Side-chain swaps in a nanobody against a periplasmic protein

A phenylalanine at the end of a helix marks this site on the target, a periplasmic protein. The same helix presents a leucine, two acidic residues and a lysine, with strand and loop residues alongside. The binder is a nanobody (VHH), numbered sequentially along its chain. All structures and outcomes described here are computer predictions, and none is a laboratory measurement.

Target sequence: MEKKITLYIVALASVVSAIDAESVKVTDGIHAVKTGVEIDGVPFTSKRQALDAVELTAKFGLETVVCSQKRVVKLA

Starting nanobody sequence: QVQLVESGGGLVQPGRSLRLSCAASGYISSDKPVAWYRQAPGKQRELVASIINEDFIVYADSVKGRFTISRDNGKNTVYLQMNSLKPEDTAVYYCNVYKTKYWGQGTQVTVSS

Modelled complex:
Amino acid sequence: MEKKITLYIVALASVVSAIDAESVKVTDGIHAVKTGVEIDGVPFTSKRQALDAVELTAKFGLETVVCSQKRVVKLA
Amino acid sequence: QVQLVESGGGLVQPGRSLRLSCAASGYISSDKPVAWYRQAPGKQRELVASIINEDFIVYADSVKGRFTISRDNGKNTVYLQMNSLKPEDTAVYYCNVYKTKYWGQGTQVTVSS
Repeated sequence: MEKKITLYIVALASVVSAIDAESVKVTDGIHAVKTGVEIDGVPFTSKRQALDAVELTAKFGLETVVCSQKRVVKLA
Repeated sequence: QVQLVESGGGLVQPGRSLRLSCAASGYISSDKPVAWYRQAPGKQRELVASIINEDFIVYADSVKGRFTISRDNGKNTVYLQMNSLKPEDTAVYYCNVYKTKYWGQGTQVTVSS
């Protein structure tokens, strides 16, 4: 049995800007990235936690964004 | 509600090392950022380092390469290893779980000849 989950990946803005534009749709500040595209970032299962991470990294002078991506997980 | 207690501060000469501890009264989820702050007299509290999760660590530019933040597996303790200490590192150091209101008394670090 397979289940789709949504991950919220925090990545440097420069990393996300390098992704092919056809693979990314931005809605309400979230970069929805096509399934299967590699994102060099840190995944979270909670949107709030990812947004908090972006806010905190901004206080250190890092420019990061939240990407959303659906991934398939097999249930044992 | 988790409470954090800072320890490990002291008076040391420039160039020496200290290891600060931040002991939690309970479990801290690995998804909750923990940060070290410092406050020198007459200045605003500033961020020093944060462990956002075990794979995501950030440092202030002034401490990069000298300070290391880490978290002890299973013991609810966050550390700040401070190497190559400078007089400008003199401050009271605090740890805090991001976006919580509890602040302990902190631990004093004094770097002086």

Each variant carries one swap in the binder and is compared with the parent sequence, meaning the best design up to that point.

When Y98S is introduced into the parent sequence, predicted binding is greatly weakened. The binder's Y98, in CDR3, lies against target D52, L56 and K59 and hydrogen-bonds to target E55. Serine keeps a hydroxyl but lacks the ring and its reach, and the variant has no reliable placement on the target.

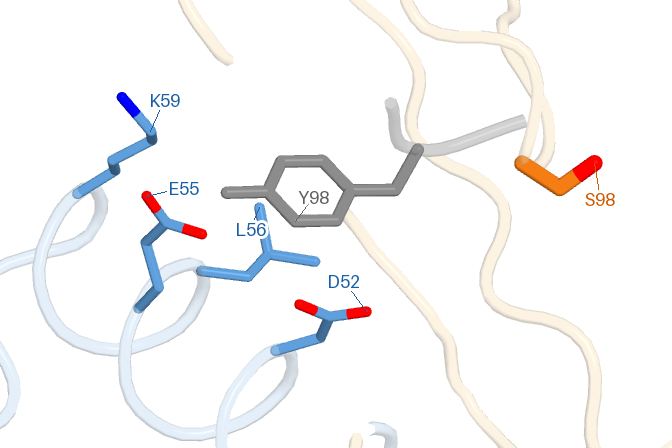
Y98S overlaid on the parent pose near target D52, E55, L56 and K59, with the old side chain gray, the new one orange and target residues blue. Only one of the repeated predictions is pictured each time, with dashes for its possible hydrogen bonds; a bond that most other predictions lack is treated as absent in the text.

The binder bearing S50I is predicted to fall far short of the parent sequence. Its S50, in CDR2, rests against the target's helix-end phenylalanine, F60. Isoleucine might seem a good partner for that ring, but no dependable complex emerges, perhaps because the branched side chain needs more room.

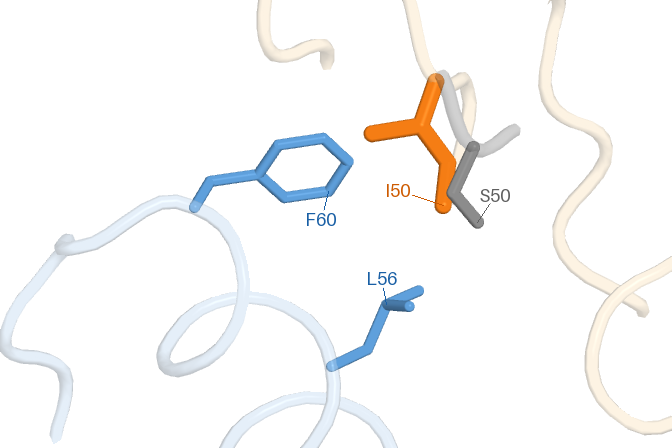
S50I with target L56 and F60.

S50R seems, in the prediction, to hurt binding badly. It puts a long, charged side chain where the small serine meets target F60. The binding pose becomes uncertain, again consistent with crowding.

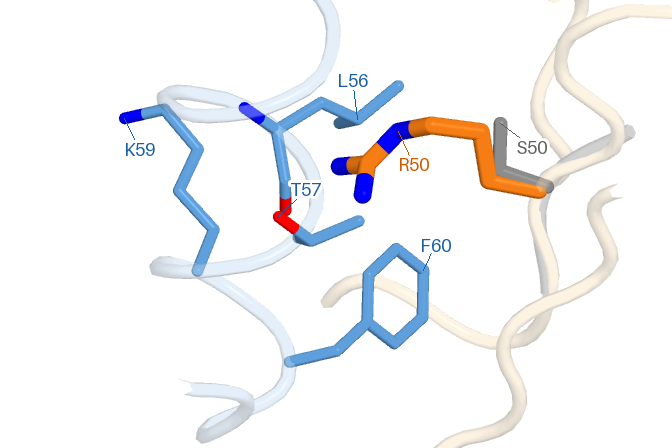
S50R overlaid on the parent pose, with target L56, T57, K59 and F60.

With the parent sequence as the baseline, Y98G sharply lowers predicted affinity. Glycine removes both the ring that covers the target helix and the hydroxyl available to target E55, and the nanobody finds no settled position.

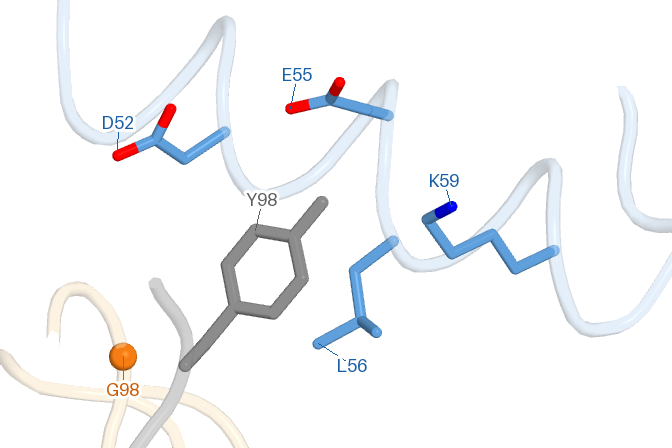
Y98G overlaid on the parent pose, with target D52, E55, L56 and K59.

Computed against the parent sequence, S50E is strongly negative for binding, and its pose is unresolved. Nonpolar, basic and acidic replacements all fail at this position. Each is larger than serine, suggesting that space beside target F60 is the shared problem.

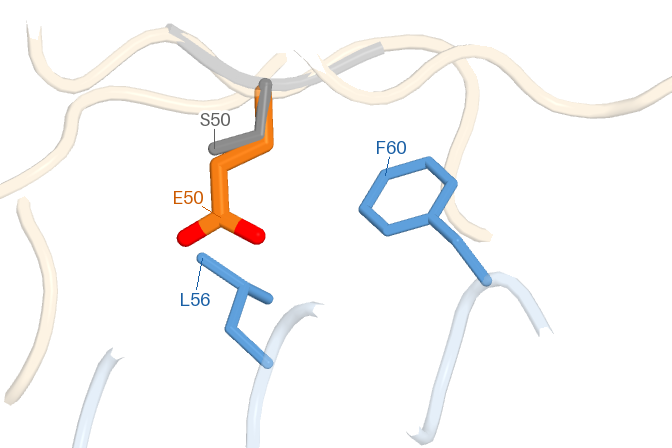
S50E with target L56 and F60.

When V58G is introduced, predicted binding is essentially unchanged. The binder's V58, in CDR2, contacts target F60 and L62, whereas glycine only grazes F60. Nearby, binder S50 gains target L56, binder I52 trades target L56 for V42, and binder F56 loses target V10 and T57. Binder D55 also approaches the like-charged target D40. These gains and losses may roughly cancel, and the parent sequence is kept.

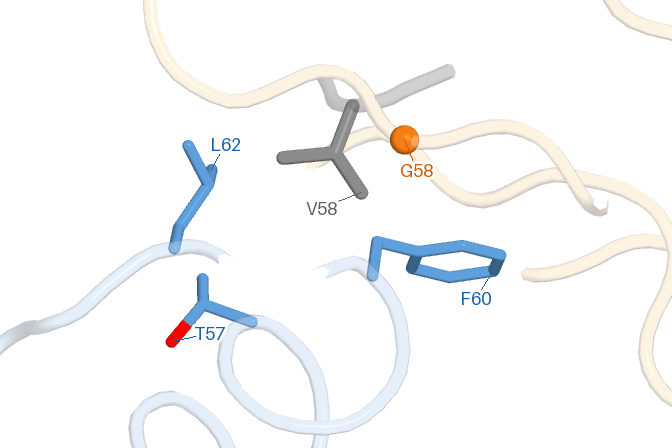
V58G with target T57, F60 and L62.

The binder bearing Y98R is predicted to underperform the parent sequence by a wide margin. Arginine could in principle pair with target D52 or E55, yet no trustworthy pose results. Charge apparently cannot replace the tyrosine's packing against target L56 and K59.

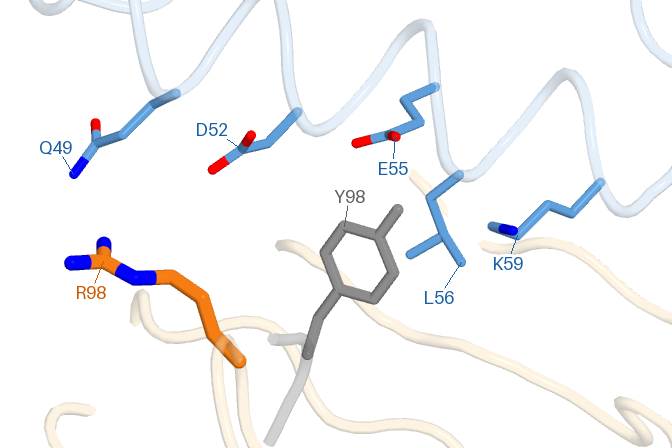
Y98R overlaid on the parent pose, with target Q49, D52, E55, L56 and K59.

F56D appears very damaging to modelled binding. The binder's F56, in CDR2, sits against target V10, V42 and T57, a largely nonpolar patch. Aspartate offers little surface for packing and is costly to strip of water, which may explain why the variant cannot be placed reliably.

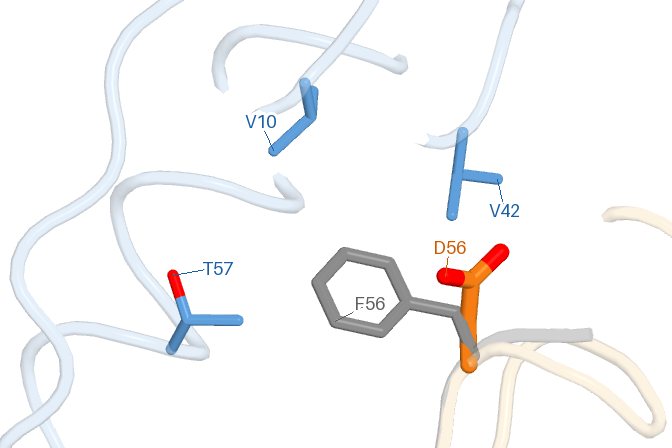
F56D overlaid on the parent pose, with target V10, V42 and T57.

Relative to the parent sequence, Y98E lowers predicted affinity, though less severely than the earlier swaps at this position. Glutamate gives up the ring and would bring negative charge near target D52 and E55. The pose is too uncertain to explain the milder penalty.

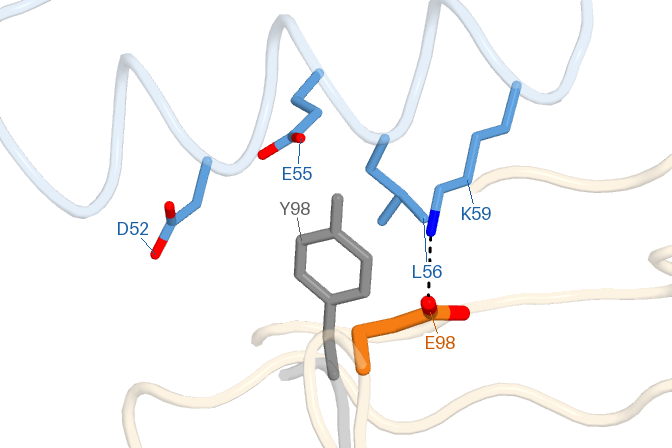
Y98E with target D52, E55, L56 and K59.

The computed outcome for Y98H is negative for binding. Histidine retains a ring and can hydrogen-bond, but it is shorter and more polar than tyrosine. No well-defined complex forms, so a ring alone seems insufficient on this stretch of the target helix.

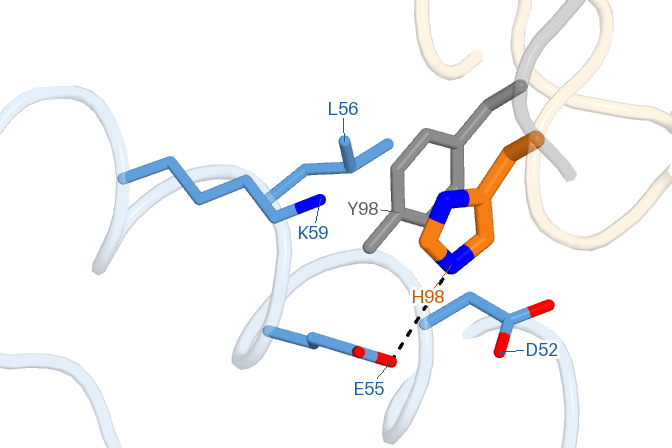
Y98H with target D52, E55, L56 and K59.

When I57R is introduced, predicted binding improves. Neither isoleucine nor arginine at this CDR2 position touches the target consistently. Elsewhere, binder S50 gains contact with target L56 and binder N53 with target F44. The effect may be indirect, through the seating of CDR2, but the contacts do not establish a cause. I57R is carried forward into the parent sequence.

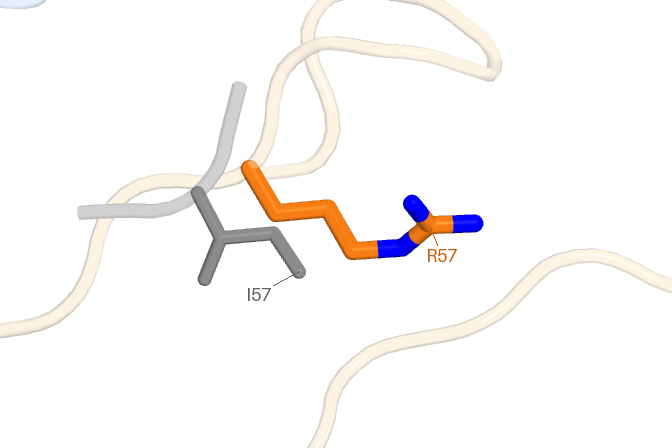
I57R, with no target residue close enough to be drawn.

The binder bearing F56D on this new background is predicted to do far worse than the parent sequence. The binder's F56 now reaches target F44 as well as V10, V42 and T57. Aspartate again leaves the pose undetermined, so I57R does not make the ring dispensable.

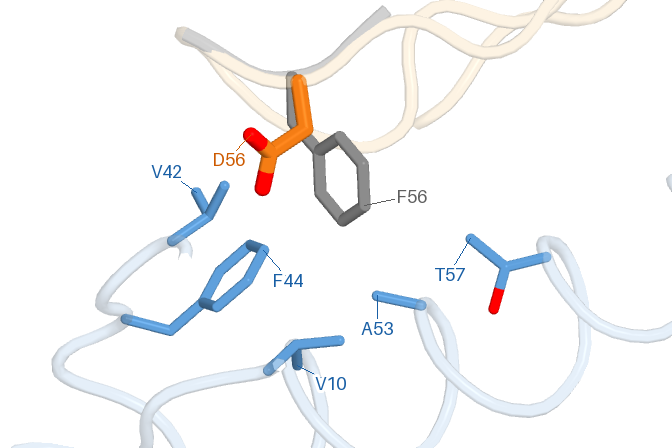
F56D overlaid on the parent pose, with target V10, V42, F44, A53 and T57.

K99S seems to hurt predicted binding severely. The binder's K99, in CDR3, forms salt bridges with target D52 and E55, which lie about a helical turn apart. Serine has neither the charge nor the length to do so, and no stable placement is found.

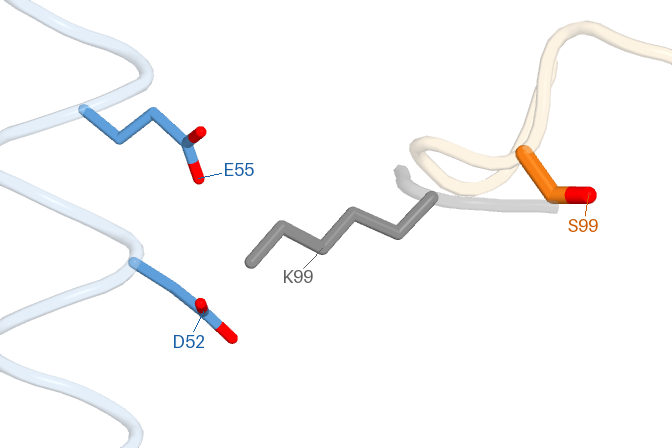
K99S overlaid on the parent pose, with target D52 and E55.

Against the parent baseline, F56N greatly lowers computed affinity and yields no credible pose. Asparagine resembles aspartate but is neutral, so charge alone does not account for the earlier losses. The likelier cause is the loss of a large nonpolar ring from the patch around target V42 and F44.

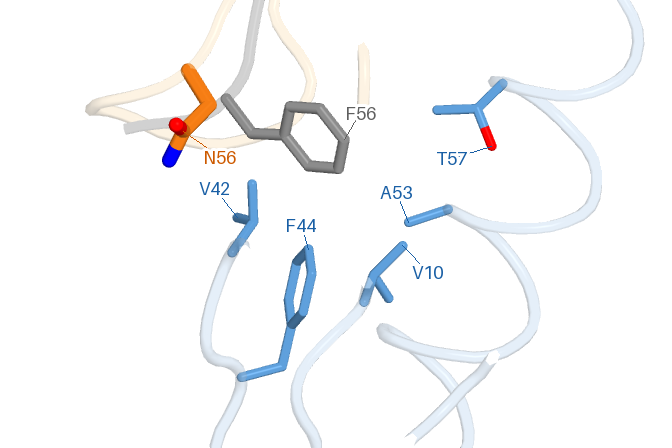
F56N with target V10, V42, F44, A53 and T57.

Computed against the parent sequence, V58W is strongly negative for binding. The binder's valine at this stage touches only target F60, and with tryptophan the complex is no longer well defined. Since glycine was tolerated in the earlier parent, the position probably accepts a loss of bulk more readily than a large gain.

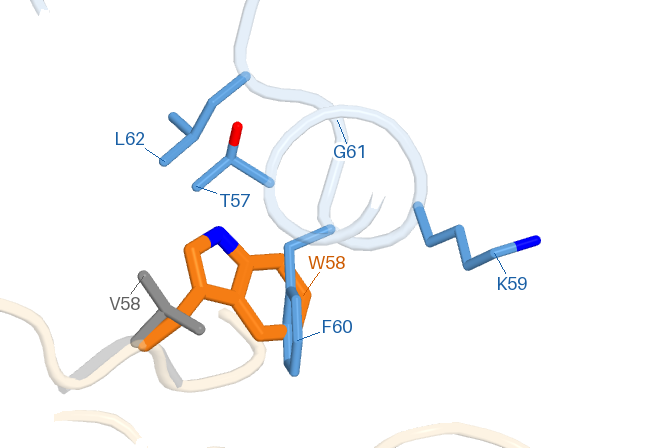
V58W overlaid on the parent pose, with target T57, K59, F60, G61 and L62.

When P33L is introduced, predicted binding is strengthened. The binder's P33, in CDR1, touches only target L56. Leucine keeps that contact and extends to target F44, D52 and A53, plausibly filling a mostly nonpolar space between helix and strand.

CDR2 adjusts as well. Binder N53 moves from target F44 to V42 and hydrogen-bonds to the backbone of target P43, while binder F56 gains target L62. Binder S50 loses target L56, and binder I52 loses target A53. P33L joins I57R in the parent sequence.

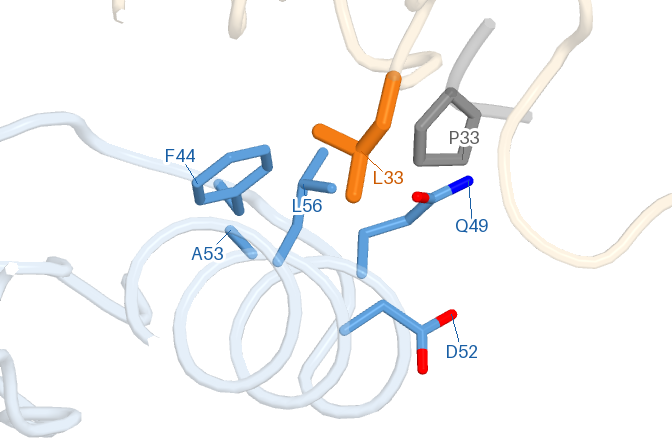
P33L with target F44, Q49, D52, A53 and L56.

The binder bearing Y98K is predicted to lag far behind the parent sequence. Its tyrosine here lies across target D52, E55, L56 and K59 and still hydrogen-bonds to E55. Lysine, like arginine, gives no dependable pose despite the acidic residues nearby. Tyrosine's combination of a broad ring and a hydroxyl at its tip seems hard to replace.

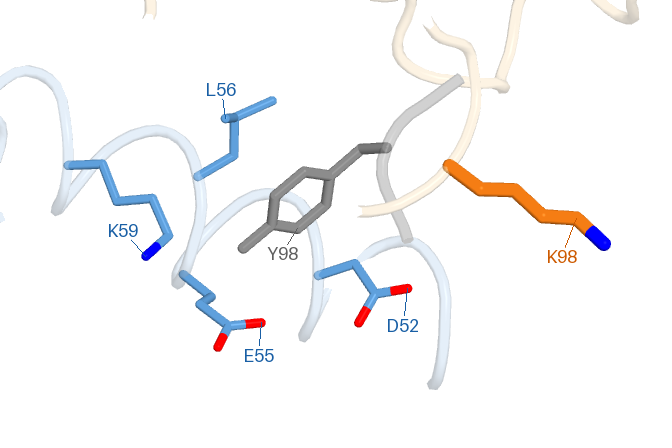
Y98K overlaid on the parent pose, with target D52, E55, L56 and K59.

D31E appears to help modelled binding. The binder's D31, in CDR1, touches target Q49 in the starting design but rests on target F44 in the current parent. Glutamate keeps F44, adds contact with target T45, and hydrogen-bonds to both the backbone and side chain of that threonine. As the charge is unchanged, the extra methylene probably supplies the reach needed for this loop. D31E is carried forward.

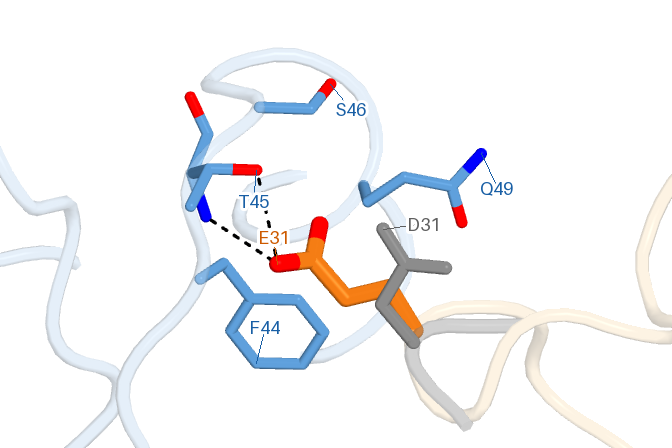
D31E with target F44, T45, S46 and Q49.

With the parent sequence as the baseline, K99I markedly lowers predicted affinity. Isoleucine cannot form the salt bridges to target D52 and E55, and the pose is left in doubt. Neither a small polar residue nor a hydrophobic one substitutes, which points to the lysine's charge and reach.

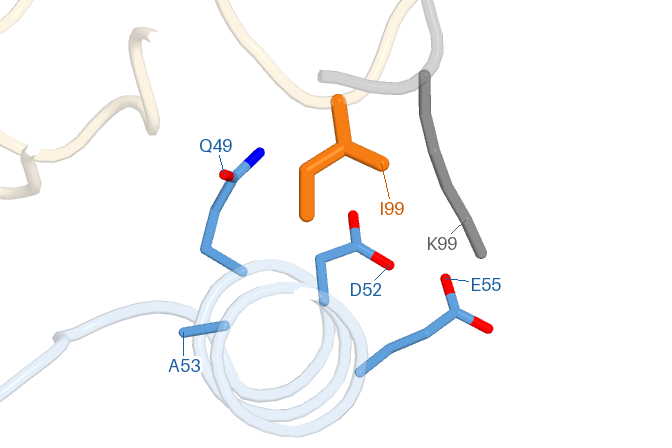
K99I overlaid on the parent pose, with target Q49, D52, A53 and E55.

The best design overall combines D31E, P33L and I57R. It is predicted to bind far better than the starting nanobody, although confidence in its modelled interface is only moderate.

Final nanobody sequence: QVQLVESGGGLVQPGRSLRLSCAASGYISSEKLVAWYRQAPGKQRELVASIINEDFRVYADSVKGRFTISRDNGKNTVYLQMNSLKPEDTAVYYCNVYKTKYWGQGTQVTVSS

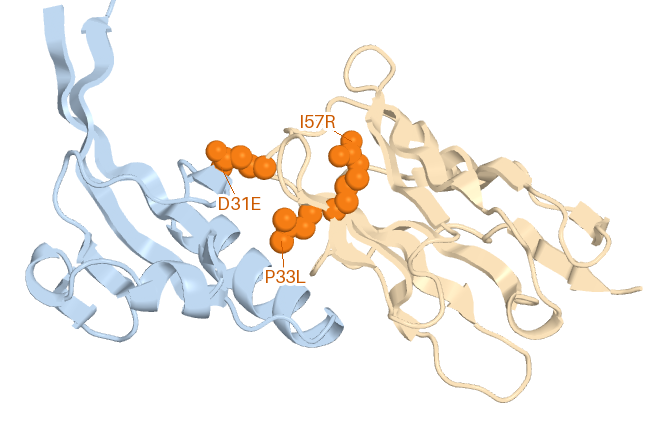
The whole final complex, with the target pale blue, the binder pale orange and side chains that differ from the start shown as orange spheres.

The predictions favor a binder that covers the nonpolar face of the target helix and complements its acidic edge. In CDR3, that means tyrosine at 98, lying over target L56 and K59 and hydrogen-bonding to E55, and lysine at 99, pairing with target D52 and E55. In CDR1, leucine at 33 fills the space between target F44 and L56, and glutamate at 31 reaches target T45. In CDR2, they favor a large nonpolar ring at 56, against target V42 and L62, and arginine over isoleucine at 57, for reasons that remain unclear.

Around target F60, the predictions favor small or modest side chains, with serine at binder position 50 and valine at 58 alongside framework L47, which was not varied. The changes they advise against are added bulk at 50 or 58, small polar residues at 56, replacement of the tyrosine at 98 and removal of the positive charge at 99.